# Side-chain substitutions in a nanobody against a sesame Myb/SANT-like protein

The target was a Myb/SANT-like domain-containing protein from Sesamum.

Target sequence: MANVVPGYRGNGEFQFLKMMAEEVEKGYIPGSTFRPESQVYVFRKFRAAFGAIYSDRFLRSRFKHLKKRYQEFSELLNQEGIYWNKKHNVVYGNETILRAKYRARFRNGVYIGEENFDLMCQIFESGVTFE

Starting nanobody, numbered sequentially along the chain: QVQLVESGGGLVQPGGSLRLSCAASGFTSDFDVMGWYRQAPGKQRELVARFISEYYTNYADSVKGRFTISGDNAKNTVYLQMNSLKPEDTAVYYCNAVLLTNVETGEYEEYWGQGTQVTVSS

This is the structural model for those sequences.
């Protein structure tokens, strides 16, 4: 069994987002599905970097998870009284809202935003999906 | 001491335009958020538009497509271009700016301008 870098959530997630953003930049129509060759390309490129253990099913699941995180953070930033310092990736403001809607991101005394939100916007504002 | 100074308010006919400006003075740090709020007589203050630098902007549904927020982060200045004005837009408009003061605790400061009156009436 090949050794797999256990850090999908760190560098793996960033690279997955980056690969998807690169494919969107090639001119996908907003709201459309990734072309089959682009999906295959992204999955193959990711597995080449991080190992064959990452199935198509796993990667589709991570895409859906990332899209939900994008939607949650976007909605949070639309809440009056919620602010974001991008440099330090700290979300702050109305504690009642944060405790109710963003509690899972509370770490070491503060709420942590989406480090890769720029990439998430490039991908998900278009509304693209995997087949 | 930080001051936010609004300008550009006034009286305008329906369908007209105004451009509000807000500049920070006595301040040397970049704000995380700058934006505009408004308060009509007898109503709660409401968000009109705000931005987090060049990464994210949002608008109240009632102003989308008519108002545009823009800014110069290097000068801590924000503008609100208001087009196709309606009587419902009549309010005092306040500039708002927000700065995180302690990264480890999430403590922050809010700054508010004095407000500028916008009146849309025929």
């Amino acid at each position: 069994m090949a050794n797999v870098v256990p850090g999908y959530r760190g560098n793996g997630e960033f690279q997955f987002l980056k690969m998807m953003a690169e494919e969107v930049e090639k001119g996908y129509i907003p709201g459309s599905t990734f072309r089959p060759e682009s999906q295959v390309y992204v999955f193959r490129k990711f597995r080449a970097a991080f190992g064959a253990i990452y199935s198509d099913r796993f990667l589709r699941s991570r895409f859906k998870h990332l899209k939900k995180r994008y939607q949650e953070f976007s909605e949070l930033l639309n809440q009056e009284g919620i602010y974001w310092n991008k440099k330090h990736n700290v979300v702050y403001g109305n504690e009642t809202i944060l405790r109710a809607k963003y509690r899972a991101r509370f770490r070491n005394g503060v709420y942590i935003g989406e480090e890769n939100f720029d990439l998430m916007c490039q991908i998900f504002e278009s509304g693209v999906t995997f087949e | 001491q930080v001051q936010l100074v609004e300008s550009g308010g006034g009286l305008v006919q329906p369908g007209g335009s105004l451009r509000l400006s807000c500049a920070a003075s006595g301040f040397t740090s970049d704000f995380d958020v700058m934006g505009w709020y408004r308060q009509a007589p007898g109503k709660q203050r409401e968000l009109v538009a705000r931005f987090i630098s060049e990464y994210y902007t949002n608008y109240a549904d009632s102003v989308k497509g008519r108002f545009t927020i823009s800014g110069d982060n290097a000068k801590n200045t924000v503008y609100l271009q208001m087009n196709s004005l309606k009587p419902e837009d009549t309010a005092v408009y306040y500039c708002n700016a927000v700065l995180l003061t302690n990264v480890e605790t999430g403590e922050y400061e809010e700054y508010w301008g004095q407000g500028t009156q916008v009146t849309v009436s025929s």

All structures and outcomes described here were computed rather than measured in the laboratory.

## CDR3 and the target's strands

The first trial made L100->H and V103->L in CDR3 and gave a far poorer predicted binder than the start. L100 had lain against target N85, V90 and Y92, with a backbone hydrogen bond to the last, while V103 touched target H88. The variant could not be placed reliably. Polar histidine may have suited this largely nonpolar patch badly, though neither substitution was tested alone.

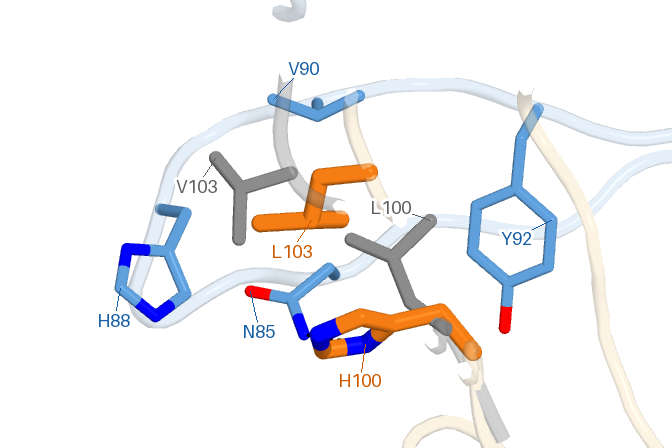
L100->H and V103->L beside target N85, H88, V90 and Y92, with old side chains gray, new ones orange and target residues blue. Dashes in these pictures mark polar contacts in a single prediction; the description keeps to bonds found in a majority of the models.

L99->V with E110->Q, also in CDR3, produced a better predicted binder, which became the running best. Position 99 only grazed target Y92 before and after. Glutamine gave up the glutamate's hydrogen bond to target Y83, while binder R50 gained one to the backbone of target N78. Removing a charge or subtly reshaping the loop may have helped, but the local contacts did not explain the gain.

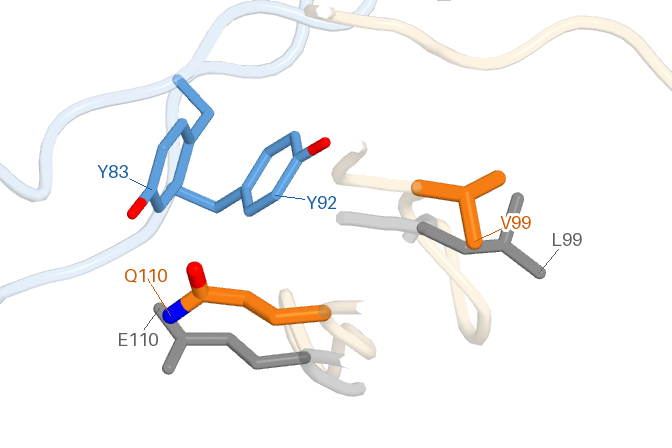
E110->Q and L99->V near target Y83 and Y92.

## CDR1 and CDR2 across the strands and helices

With D32->I in CDR1 and Y55->Q in CDR2, the nanobody became a much poorer predicted binder. D32 had hydrogen-bonded to target N85 and Y92, and Y55 had rested on the helical target residues D118 and Q122. No dependable pose emerged, so a branched hydrophobe beside polar partners and the loss of an aromatic ring were both possible causes.

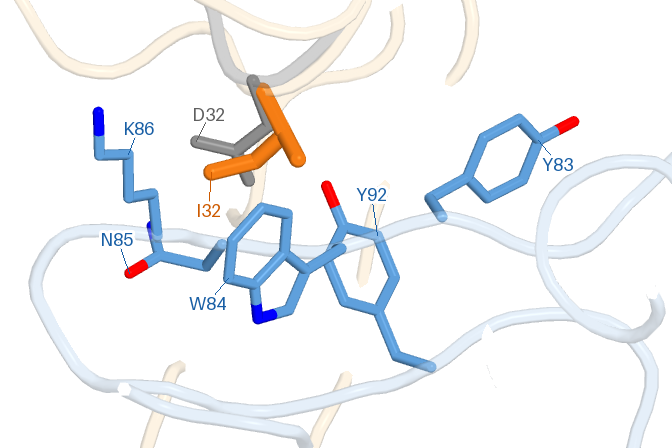
D32->I, overlaid on the earlier pose, near target W84, N85 and Y92.

Next came R50->N in CDR2 and Y108->I in CDR3, which made a far poorer predicted binder. R50 had hydrogen-bonded to the target backbone at L77, N78, Q79 and I82, and Y108 had covered target Y83, Y92 and G93. The new complex was too uncertain to read, but asparagine was probably too short to span that stretch of backbone.

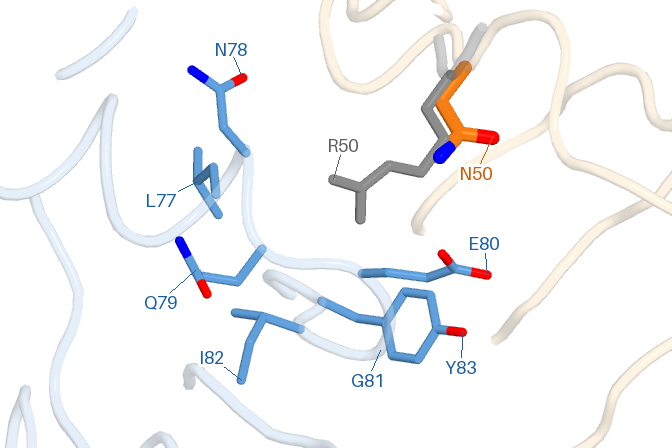
R50->N facing the target segment from L77 to Y83.

Y56->M in CDR2, together with Y108->F, left predicted binding about the same, and neither was kept. Methionine still met target S74, L77 and F117, but lost the contact with target C121 and the tyrosine's hydrogen bonds. Binder S53 also lost its bond to target D118. F108 retained the old ring's contacts, suggesting that neither tyrosine hydroxyl was essential.

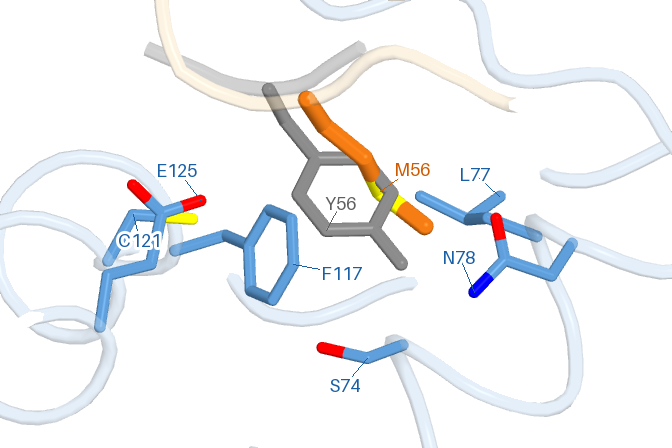
Y56->M among target S74, L77, N78, F117 and C121.

Pairing R50->Y with Y56->F yielded a far poorer predicted binder. Of the arginine's bonds to the target backbone, tyrosine preserved only the one to L77, and the pose shifted. F56 stayed against target S74, L77 and F117. The likelier culprit was position 50, since a hydroxyl cannot donate hydrogen bonds as widely as a guanidinium group.

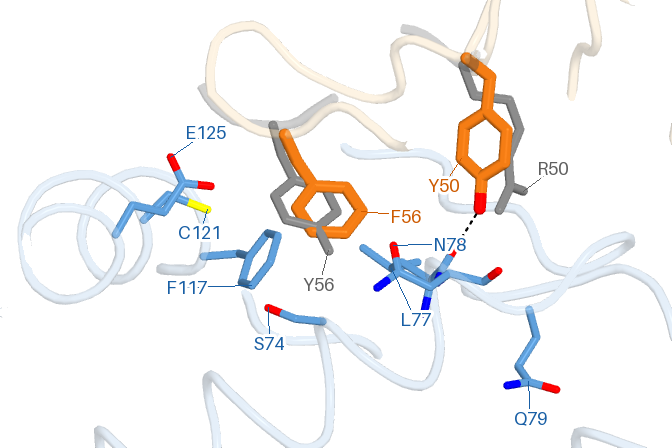
Y56->F and R50->Y with target S74, L77, N78, Q79 and F117.

D32->S and the CDR2 substitution N58->Q made a poorer predicted binder. Serine kept the hydrogen bond to target Y92 but not to target N85, and Q58 bonded to the backbone of target N78 instead of its side chain. Binder R50 and L100 lost backbone bonds with target N78 and Y92, respectively. A new salt bridge from binder D30 to target K87 apparently did not compensate.

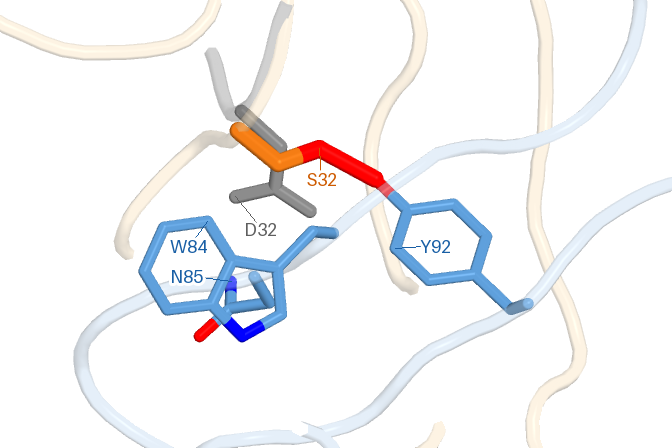
D32->S next to target W84, N85 and Y92.

## Around target Y83 and Y92

After V33->D in CDR1 and the reversion V99->L, predicted binding was essentially unchanged, and the running best stood. Aspartate leaned on target Y83 as valine had, and position 99 remained marginal. Neither site seemed to demand one particular side chain.

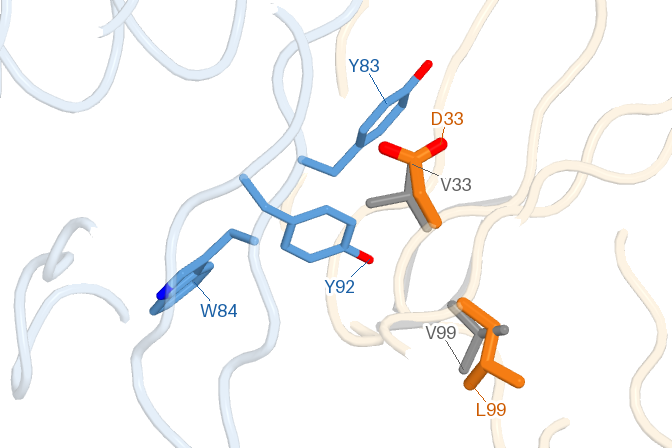
V33->D and V99->L near target Y83, W84 and Y92.

The trial of S53->R in CDR2 with Y108->K gave a poorer predicted binder. Arginine lost the serine's hydrogen bond to target D118 and found no lasting partner, despite that nearby negative charge. Lysine still lay along target Y83 and Y92 but no longer reached G93, and binder Y56 parted from target F117. A flexible, charged chain may have been a weak substitute for a ring on this aromatic surface.

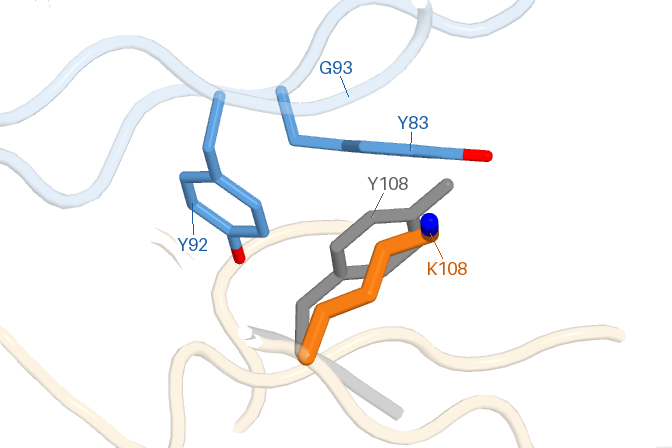
Y108->K against target Y83, Y92 and G93.

E104->R and Y108->F, both in CDR3, gave an equivalent predicted binder and were not carried forward. Position 104 merely brushed the target loop at G109 and V110, which may explain why reversing its charge mattered little. Phenylalanine again covered target Y83, Y92 and G93.

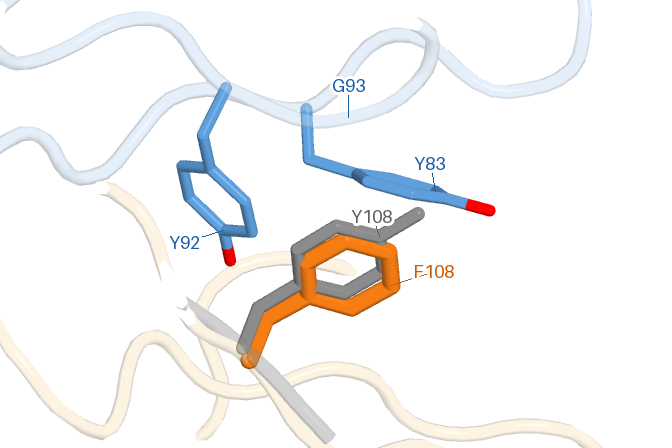
Y108->F over target Y83, Y92 and G93.

Introducing Y55->K and Y108->V resulted in a much poorer predicted binder. The substitutions removed rings from both the target helix at D118 and Q122 and the target strands at Y83 and Y92, and no convincing arrangement remained. Any attraction between lysine and target D118 seemed insufficient to replace the lost packing.

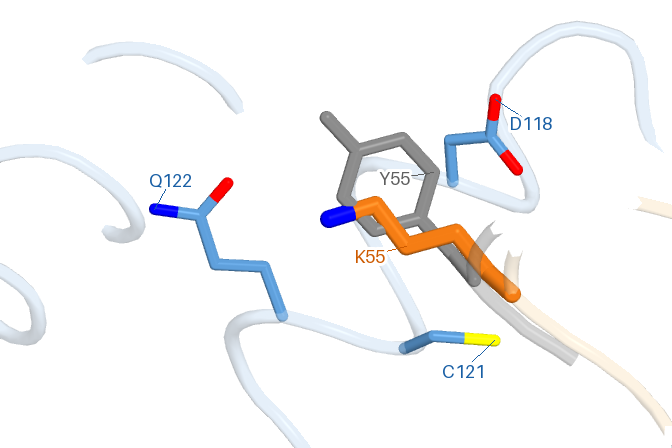
Y55->K beside target D118, C121 and Q122.

L100->I plus Y108->F was a far poorer predicted binder too, and its position on the target was unresolved. Because Y108->F had been tolerated in other pairings, suspicion fell on position 100. Isoleucine is as large as leucine but branches closer to the backbone, so the fit against target N85, V90 and Y92 probably depended on shape.

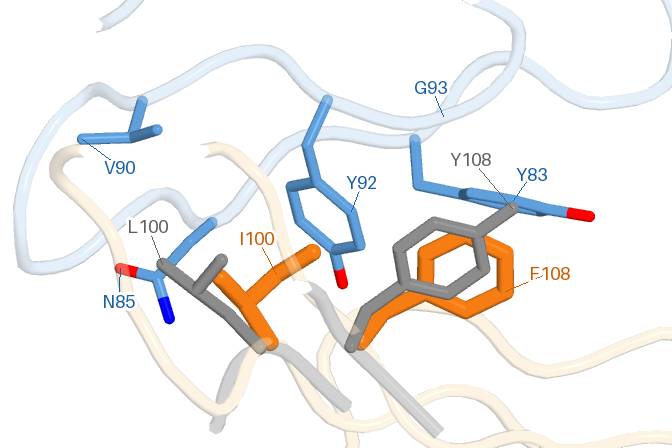
Y108->F and L100->I, superimposed on the earlier pose, with target Y83, N85, V90 and Y92.

When D32->I was combined with L100->Y, the design was a much poorer predicted binder. Both original residues had contacted target N85 and Y92, and the variant had no trustworthy pose. Tyrosine may have crowded this shared patch, although isoleucine could also have contributed.

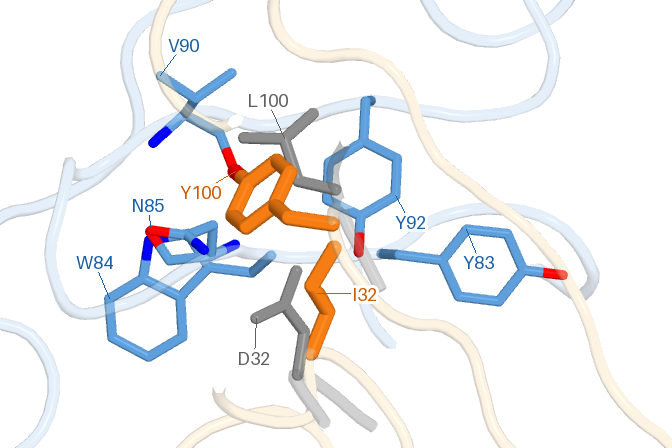
L100->Y and D32->I, laid onto the earlier pose, around target N85, V90 and Y92.

## The helical face and its neighbouring strands

S29->D in CDR1 with Y56->F gave a better predicted binder, and both joined the running best. Position 29 made no persistent target contact either way. Phenylalanine gave up the hydrogen bonds to target S74 and N78 but nestled against both, along with target L77, F117 and C121. Binder Y55 also gained contact with target C121. Closer nonpolar packing plausibly explained the gain, though an indirect effect of D29 could not be excluded. The result also pointed to R50->Y as the problem in the earlier trial with F56.

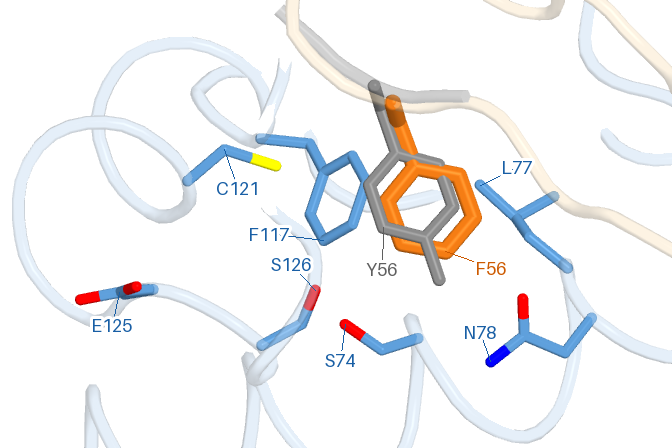
Y56->F amid target S74, L77, N78, F117 and C121.

On this background, Y55->W and L100->F made a far poorer predicted binder. Tryptophan kept target D118 and Q122 but lost C121. F100 touched the same residues as leucine but lacked the backbone hydrogen bond to target Y92, and binder R50 let go of target Q79 and I82. The larger rings may have disturbed how the whole nanobody sat.

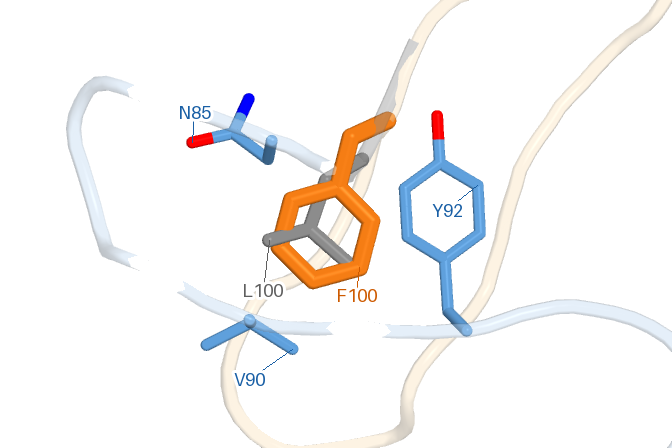
L100->F against target N85, V90 and Y92.

D32->G with Y108->F was neither a better nor a poorer predicted binder and was set aside. Glycine lost nearly all the aspartate's contacts, and F108 lost target Y83. However, binder I52 picked up target W84, and the backbone bond to target Y92 passed from binder L100 to V98. The hydrogen bonds of D32 thus appeared dispensable when the interface could readjust.

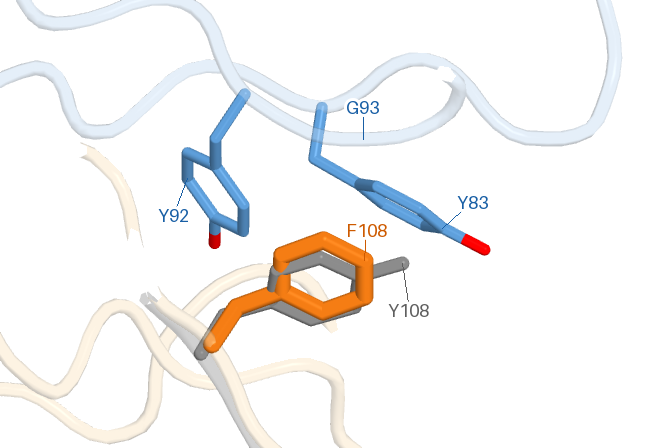
Y108->F shown with target Y83, Y92 and G93.

V33->S, along with T57->R in CDR2, made no real difference to predicted binding, so the running best was retained. Serine still touched target Y83, consistent with a tolerant site, while neither residue at position 57 engaged the target consistently.

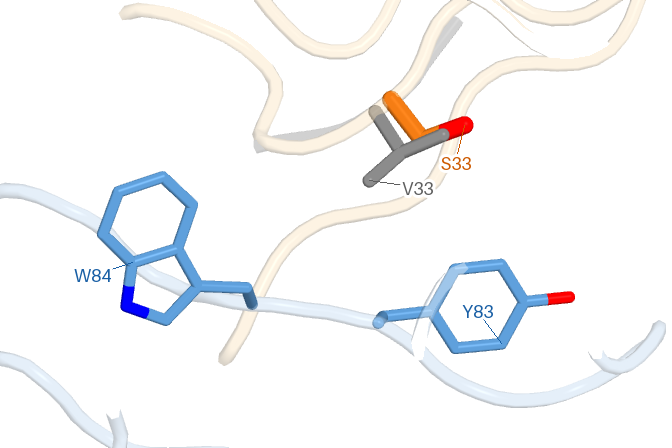
V33->S next to target Y83 and W84.

R50->H with F56->Q led to a poorer predicted binder. Histidine lost the bonds to the target backbone at L77, Q79 and I82 and only skimmed target Y83. Glutamine kept just target L77 from the phenylalanine's broad footprint, and binder S53 lost its bond to target D118. Shorter reach at 50 and less nonpolar surface at 56 could each have contributed.

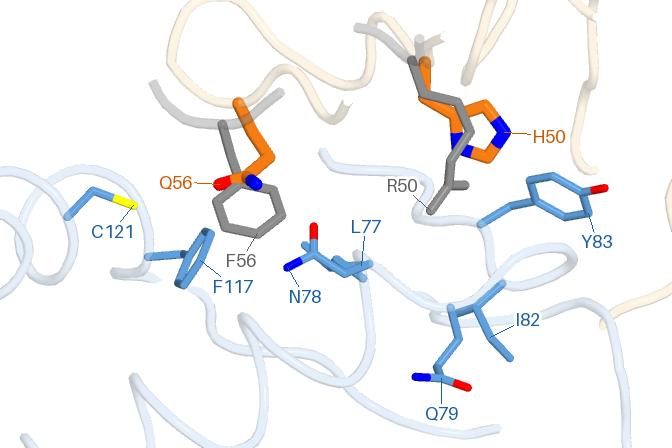
F56->Q and R50->H near target L77, Q79, I82, Y83 and F117.

## The interface as a whole

The best design overall carried S29->D, Y56->F, L99->V and E110->Q. It was a better predicted binder than the start, with a confidently modelled interface.

Final sequence: QVQLVESGGGLVQPGGSLRLSCAASGFTDDFDVMGWYRQAPGKQRELVARFISEYFTNYADSVKGRFTISGDNAKNTVYLQMNSLKPEDTAVYYCNAVVLTNVETGEYEQYWGQGTQVTVSS

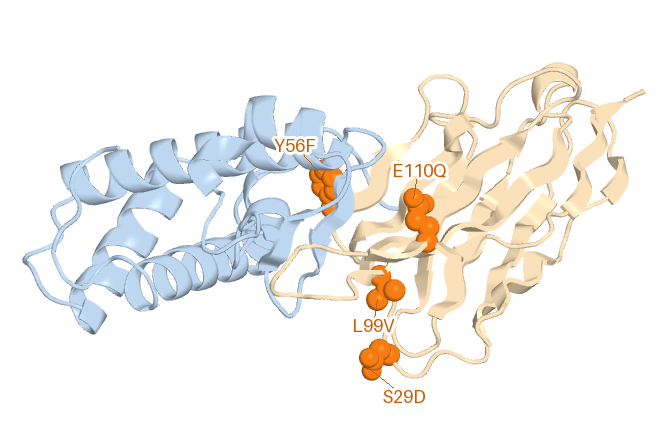
The final complex, with the target pale blue, the binder pale orange and side chains that differ from the start as orange spheres.

In CDR2, the predictions favored arginine at 50 to bond along the target backbone, phenylalanine at 56 against target L77, F117 and C121, and retaining S53 and Y55 beside target D118. In CDR3, they favored leucine at 100 against target N85, V90 and Y92, and tyrosine or phenylalanine at 108 over target Y83 and Y92. Binder positions 33, 57, 99 and 104 tolerated the substitutions tried, and 32 accepted aspartate or glycine.

Because substitutions came in pairs, individual blame remained an inference. With that caution, the predictions argued against replacing R50 or Y55, removing the ring at 108, placing isoleucine at 32, or exchanging L100, even for its isomer.